# Reading the interface of a nanobody against a DUF952 protein

The starting design is a 115-residue nanobody modelled against a DUF952 domain-containing protein from Chloropicon. All structures and outcomes here come from computational prediction and have not been tested experimentally.

Target sequence: MYYHLVPQTEWRLCQEEGKPYYPKTYEADGFTHLSDNTDVLLSIGNHFYKTIPGRFLVLEVDPARLTSEVKLEPAAPVGEIKPHDTIDEKLFPHCYGPIDLASVVKELKVDRSDDDGAFLGLEKA

Starting nanobody: QVQLQESGGGLVQAGGSLRLSCAASGSTVSSYAITWYRQAPGKQREWVATMPRGGSTRYASSVEGRFTLSRDNAKNTVYLQMNSLKPEDTAVYYCNLFKSGEPYWGQGTQVTVSS

In silico complex, binder last:
């Protein structure tokens, strides 16, 4: 399974409109960032999204249901923010297209600090 | 308003080469990821190559080593150099970018590779 961190409002809008999800970073990147585990997503959330208000979800994505090619590649900038040195040694799944609605098999709620927006953990869906 | 225009398609024999152009107006190509897709009749659209705004070019497994992206900022144009063409590369080729959450597509250019 692959995982994707998403603002809840953006995901709900795609579901309501029946449209596949393109993250806002697609404008700069031309692909969707995925992860092979949830632990790295808390680190990604804290590195890239800590100051962005609102609820976040982690989507559990079945890669067999994606319509776009997925490649395992070295860490890449998210938008224009460069990855940390330690994550350069790990390969990440990059989806060259959107997340199809049918590919999402589970939603996990993200627990955030009320004080500074820190990504603390995943709540059971 | 963003407009994209593909050109450079045509008929070529297997083993040949073509260079496609994606010329943009209404936006600067260097500010966006530029992606090439292709669609053969009766098939789903297939990702071909992506030039991220700030990063290294990426290629579909089916074209890696044969196709190369480049950009000419002065002409506001992205190029797709296609070498060692095969009949299975026959398709309409489209360039695309996303701006403010909206996709923009060209009209496409036909590439036909004869055996």
């Amino acid at each position: 399974m692959y995982y994707h961190l998403v603002p809840q409002t953006e995901w709900r809008l795609c579901q309501e409109e029946g449209k596949p999800y393109y993250p806002k970073t697609y404008e700069a990147d031309g692909f969707t960032h995925l992860s092979d585990n949830t632990d790295v997503l808390l680190s990604i959330g804290n590195h890239f999204y800590k100051t962005i208000p609102g609820r976040f979800l982690v989507l559990e994505v079945d890669p067999a249901r994606l319509t776009s090619e997925v490649k395992l590649e070295p860490a890449a900038p998210v938008g224009e923010i460069k990855p940390h040195d330690t994550i350069d040694e790990k390969l990440f799944p990059h989806c060259y297209g959107p997340i199809d609605l049918a590919s999402v098999v589970k939603e996990l709620k993200v627990d955030r600090s009320d004080d500074d927006g820190a990504f603390l953990g995943l709540e059971k869906a | 308003q963003v407009q994209l225009q593909e050109s450079g398609g045509g008929l070529v024999q297997a083993g040949g080469s073509l260079r496609l152009s994606c010329a943009a107006s209404g936006s600067t190509v260097s500010s966006y990821a530029i992606t090439w897709y292709r669609q053969a009749p009766g098939k789903q659209r297939e990702w071909v190559a992506t030039m991220p705004r700030g990063g290294s070019t990426r290629y579909a497994s089916s074209v890696e080593g044969r196709f190369t992206l480049s950009r000419d900022n002065a002409k506001n144009t992205v190029y797709l150099q296609m070498n060692s063409l095969k009949p299975e590369d026959t398709a309409v080729y489209y360039c695309n970018l996303f701006k403010s959450g909206e996709p923009y597509w060209g009209q496409g250019t036909q590439v036909t590779v004869s055996s």

Numbering is sequential along each chain, with no antibody numbering scheme. The binder's CDR loops gather around a helical stretch of the target, Y26 to D29, where binder A33, R53 and S100 form hydrogen bonds through their backbones. Binder F98 rests against target Y22, Y26 and E27, and framework Y37 hydrogen-bonds to target Y26. Nearby, binder W47, T50 and R58 meet target Y96.

Every replacement is in the binder. Each mutant is built from and compared with the baseline, the best design up to that point.

## R53H and R58N

Suppose R53H and R58N are present. Does the nanobody become a poorer binder?

Result: Yes, it is predicted to be far poorer. These CDR2 arginines form salt bridges, R53 with target E80 and R58 with target E73. Both bridges disappear, although H53 keeps the backbone bond to target A28 and N58 still hydrogen-bonds to target Y96. Lost charge pairing is a likely cause, but the replacements cannot be judged separately.

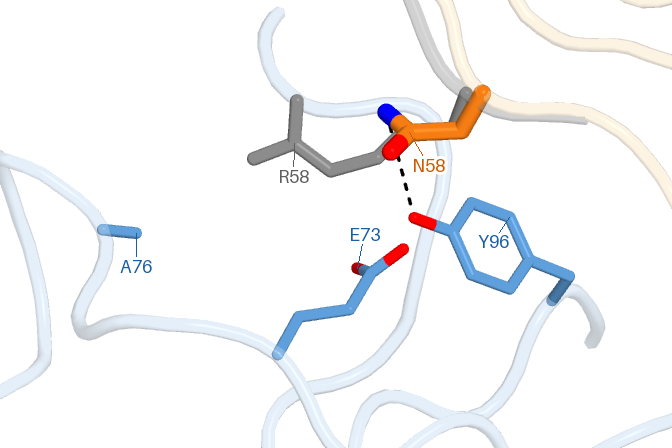
R58N near target E73, A76 and Y96, with the old side chain gray, the new one orange and target residues blue. These views use one predicted model apiece and draw its polar contacts as dashes; the discussion ignores those that don't recur across predictions.

## R53A and R58L

Is there any binding benefit from R53A with R58L?

Result: None, the pair is a large predicted liability. The same salt bridges vanish. Leucine lies against target F31 and Y96 but cannot hydrogen-bond through its side chain, and binder S61 loses its bonds to target E69. Hydrophobic contact apparently does not make up for these losses.

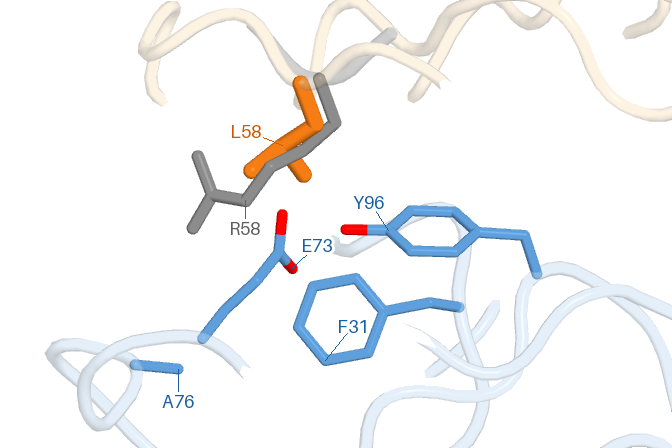
R58L with target F31, E73, A76 and Y96.

## A33G

Is A33G a favourable change for binding?

Result: No, it is predicted to be strongly unfavourable. In CDR1, A33 nestles against target A28 and D29 and bonds backbone to backbone with target E27. The glycine mutant cannot be placed reliably on the target. Removing the methyl group probably costs a close fit and loosens the backbone that makes this bond.

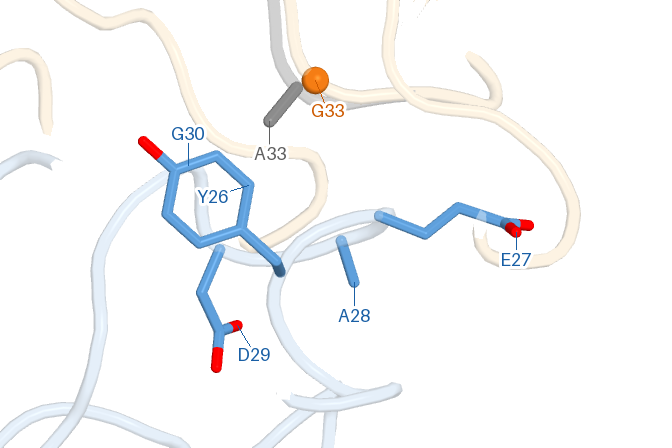
A33G laid onto the earlier design's pose, beside target Y26 through G30.

## Y59L and S100F

With Y59L and S100F in place, does binding weaken?

Result: No, predicted binding is about as good as before. Position 59 in CDR2 bonds to target K71, and position 100 in CDR3 to target E27. Both use their backbones and both bonds survive, which may explain why such different side chains are tolerated.

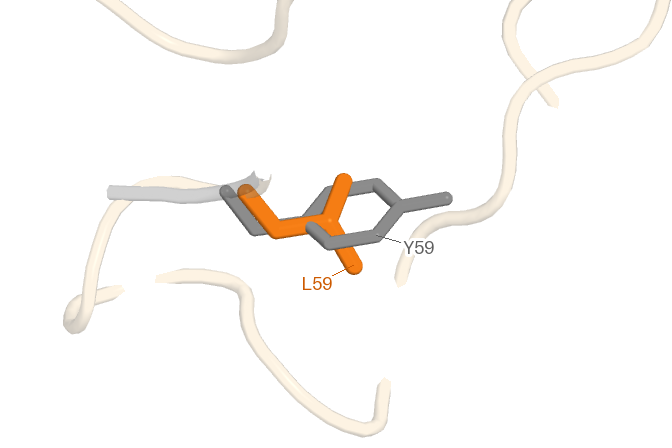
Y59L, with no target residue close enough to be drawn.

## G54F and Y59I

Does binding gain anything from G54F and Y59I?

Result: Yes, there is a predicted benefit, and this mutant becomes the baseline. Glycine 54 in CDR2 has no stable contact, whereas phenylalanine reaches target G79 and E80. I59 preserves the backbone bond to target K71. Binder R58 adds contact with target F31 and a hydrogen bond to target H94, while binder T50 leaves target Y96. The extra contacts may help, but neither replacement can claim the credit alone.

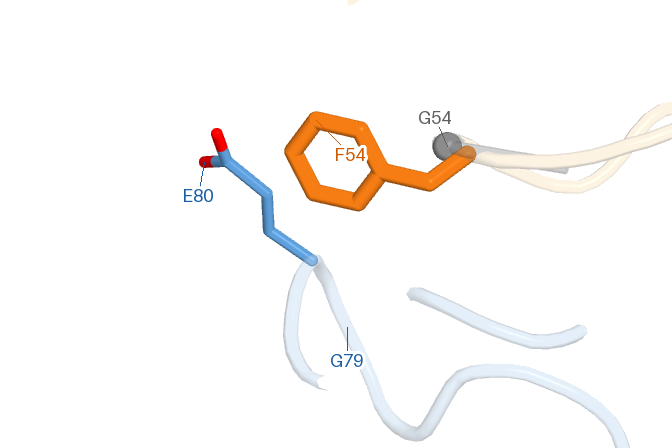
G54F next to target G79 and E80.

## Y32K

Does Y32K favour binding?

Result: It is predicted to be neutral, and the baseline stands. Like the tyrosine, this CDR1 lysine lies against target E27, and it adds a salt bridge. Binder F54 meanwhile loses touch with target G79. A surface salt bridge may yield little because water already solvates both charges well.

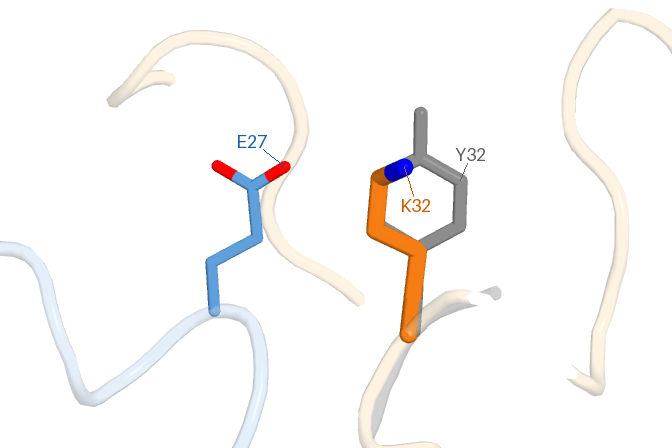
Y32K beside target E27.

## R58D and K99D

Suppose the binder carries R58D and K99D. Is it a poorer binder?

Result: Yes, far poorer in the prediction, with no dependable binding pose. Baseline R58 pairs with target E73, hydrogen-bonds to target H94 and Y96, and contacts target F31. K99, in CDR3, only grazes target E27. Both replacements put negative charge where a glutamate was nearby, so repulsion plausibly compounds the loss of the arginine's contacts.

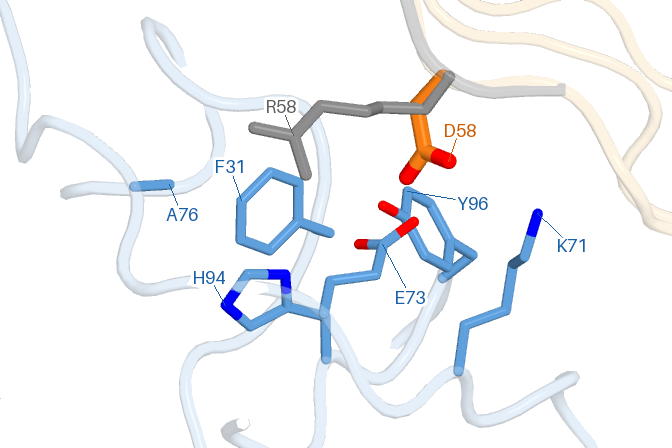
R58D laid onto the earlier design's pose, near target F31, K71, E73, H94 and Y96.

## R58I and S100G

Do R58I and S100G bring any binding benefit?

Result: None, together they are a predicted liability. Isoleucine touches target K71 and Y96 but gives up the arginine's salt bridge and hydrogen bonds. Binder I59 also loses its bond to target K71, while G100 keeps its own to target E27. Position 58 is the likelier cause, although glycine's flexibility could contribute.

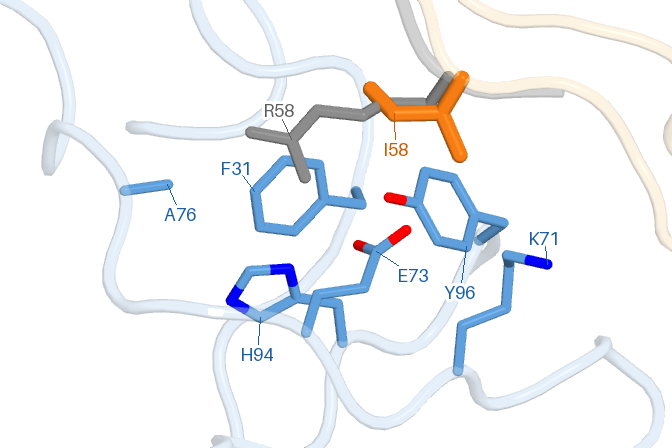
R58I among target F31, K71, E73, H94 and Y96.

## T50Y and F54T

Is T50Y with F54T a favourable combination?

Result: No, it is computed to be highly unfavourable, and the mutant finds no convincing pose. In the baseline's CDR2, T50 sits against target G30 and F54 against target G79 and E80. A tyrosine may be too bulky so close to the target's backbone, though the loss of the phenylalanine ring could also matter.

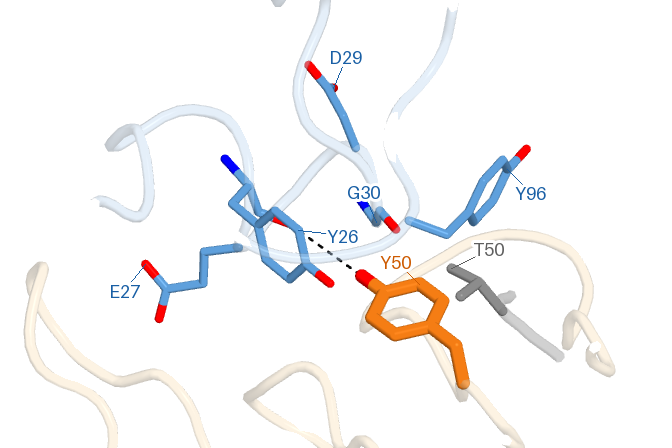
T50Y with target Y26, E27, D29, G30 and Y96.

## F98V

If F98V is present, does the nanobody bind less well?

Result: No, it is predicted to bind better, and this mutant is the new baseline. In CDR3, valine keeps the phenylalanine's contacts with target Y22 and Y26 but no longer touches target E27. Binder Y37 gains a bond to the backbone of target Y96, binder E102 pairs with target K19, and binder P103 meets target Y22. Some CDR2-side contacts go, including the hydrogen bond from binder R58 to target Y96. The smaller side chain seems to let CDR3 settle closer.

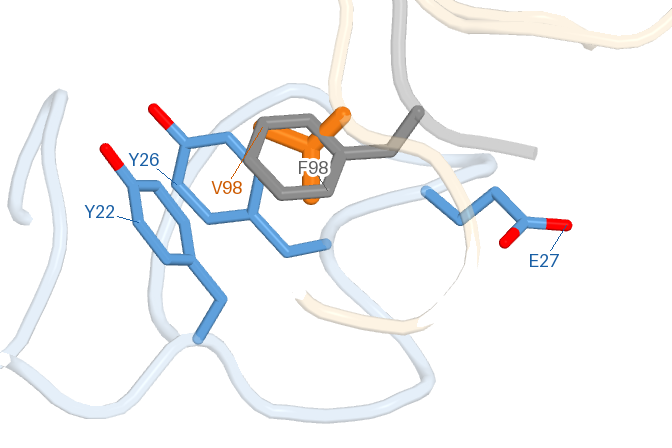
F98V against target Y22, Y26 and E27.

## G101V

Is any binding benefit expected from G101V?

Result: No benefit and no harm are predicted, so the baseline is unchanged. This CDR3 glycine merely brushes target Y22, while valine makes contact with target Y22 and K24. There is evidently room for a side chain, but nonpolar contact alone seems to add little.

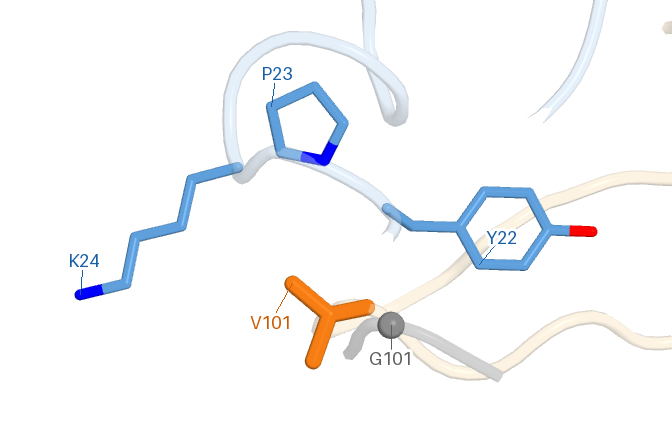
G101V near target Y22, P23 and K24.

## A33S and P103Y

Are A33S and P103Y favourable for binding?

Result: No, the pair is predicted to be very unfavourable. Serine keeps the backbone bond to target E27 and adds hydrogen bonds to the backbone of target Y26, E27 and G30, but loses alanine's fit against target A28 and D29. Y103 still touches target Y22, while binder V98 no longer does. Burying a hydroxyl may cost more than its bonds repay, or losing proline may reshape CDR3.

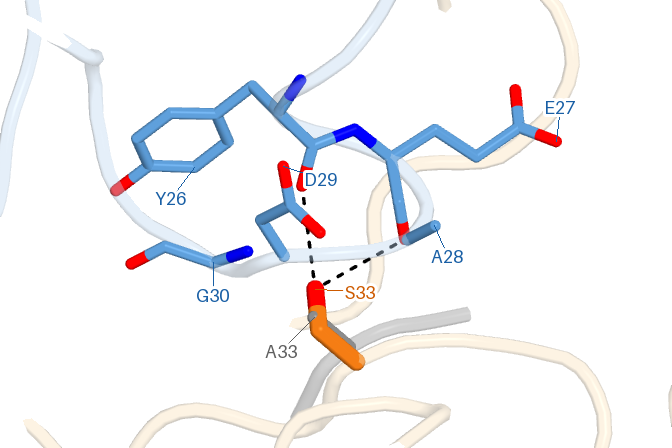
A33S beside target Y26 through G30.

## F54E and G101Q

Suppose F54E and G101Q are introduced. Does binding suffer?

Result: No, it is predicted to improve, and the baseline now takes both replacements. F54 by this stage only skims target A28, and E54 makes no lasting contact. Glutamine, in place of glycine, extends along target P23 and K24 and hydrogen-bonds to target E10 and the backbone of target Y22. Binder R58 regains its bond to target Y96. Glutamine's amide offers polar contacts that valine could not, making it the likelier contributor, though it is not tested alone.

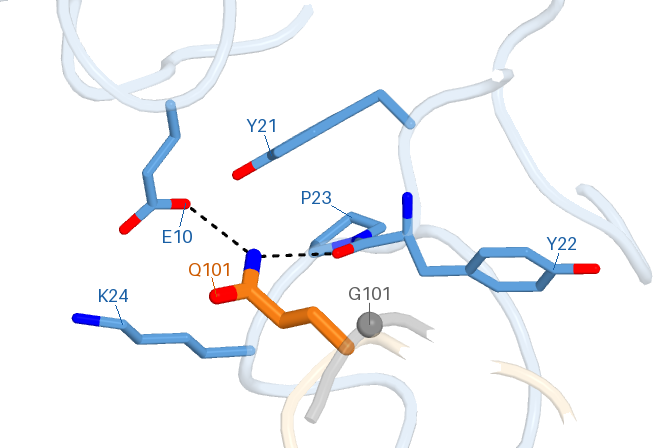
G101Q with target E10, Y21, Y22, P23 and K24.

## P103V

Does P103V offer any binding benefit?

Result: None, it is a predicted liability. Proline and valine both lie against target Y22, so the contacts do not explain the drop. Proline's ring may hold the end of CDR3 in a useful shape, which would also fit the poor showing of the mutant containing P103Y.

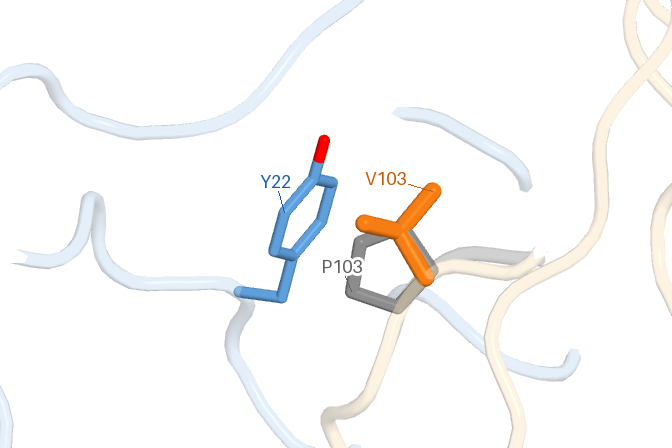
P103V next to target Y22.

## S100K

Is S100K favourable for binding?

Result: In the prediction it is neither favourable nor harmful, and it is not carried forward. Lysine retains serine's backbone bond to target E27 but forms no salt bridge with it. As with phenylalanine here, the backbone appears to do the work.

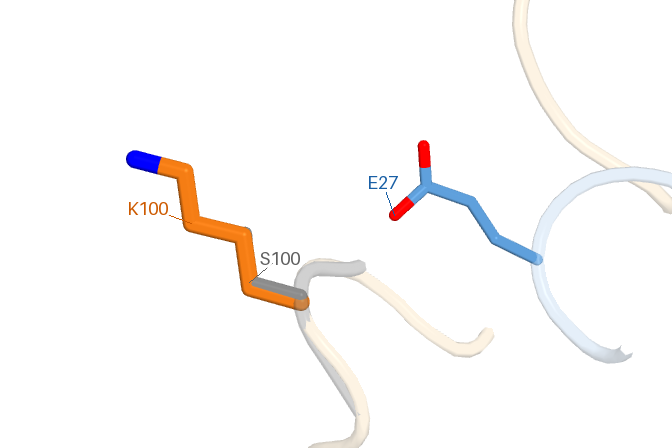
S100K beside target E27.

## R53F and V98Y

With R53F and V98Y, does the nanobody become a poorer binder?

Result: Yes, it is expected to be much poorer. Baseline R53 no longer pairs with target E80, and F53 keeps its contact and backbone bond with target A28. Y98 retains valine's partners and adds a hydrogen bond to target Y22, but binder Q101 loses target P23 and binder P103 loses target Y22. Restored aromatic bulk may push CDR3 away, consistent with valine outperforming phenylalanine, although R53F may share the blame.

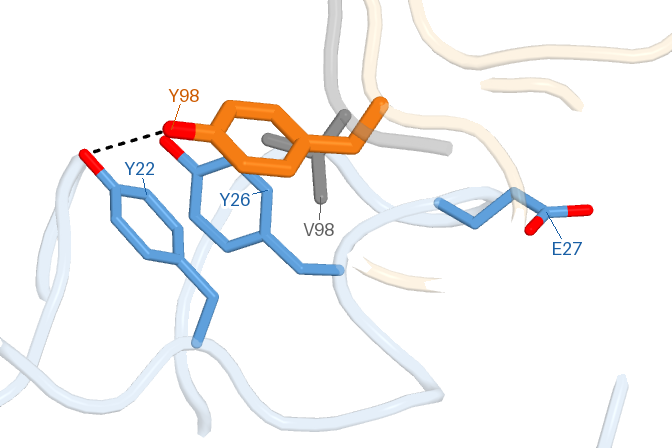
V98Y against target Y22, Y26 and E27.

## The final design

The best design is the mutant made with F54E and G101Q. Relative to the start it carries G54E, Y59I, F98V and G101Q. It is predicted to bind far better, and its interface is modelled with confidence.

Final nanobody: QVQLQESGGGLVQAGGSLRLSCAASGSTVSSYAITWYRQAPGKQREWVATMPREGSTRIASSVEGRFTLSRDNAKNTVYLQMNSLKPEDTAVYYCNLVKSQEPYWGQGTQVTVSS

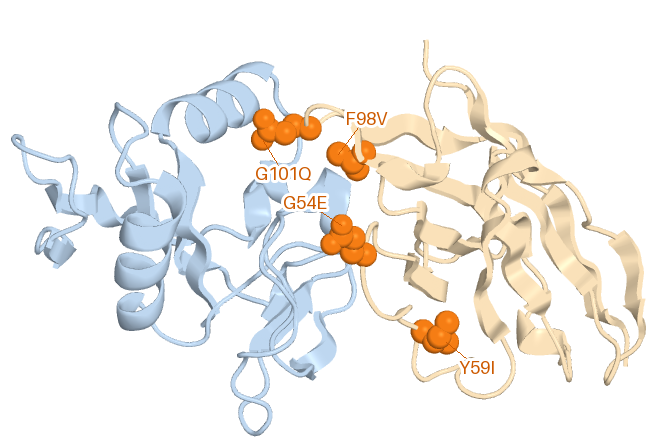
The final complex, with the target pale blue, the binder pale orange and side chains that differ from the start as orange spheres.

## What this target wants

The predictions favour a close fit around target Y26 to G30, with alanine at binder position 33 and backbone hydrogen bonds from binder positions 33, 53 and 100. Binder Y37, W47 and T50 support the interface around target Y96, though only T50 is varied, and only in a pair. At binder position 58 they favour arginine, which can pair with target E73 while lying against and hydrogen-bonding to target Y96. Every mutant lacking R58 or R53 fares worse, but each carries a second replacement.

Around target Y22, the predictions favour a compact hydrophobic valine at binder position 98, proline at 103 and, probably, a long polar glutamine at 101 that reaches target E10. Binder positions 32, 54, 59 and 100 appear more tolerant.

They argue against glycine at binder position 33, aromatic bulk at 98 and replacing proline 103. Less certainly, they disfavour serine at 33, a large ring at 50 and acidic residues facing target E27 or E73. An added hydrogen bond or salt bridge does not by itself improve predicted binding, so each replacement is best judged by the fit of the whole interface.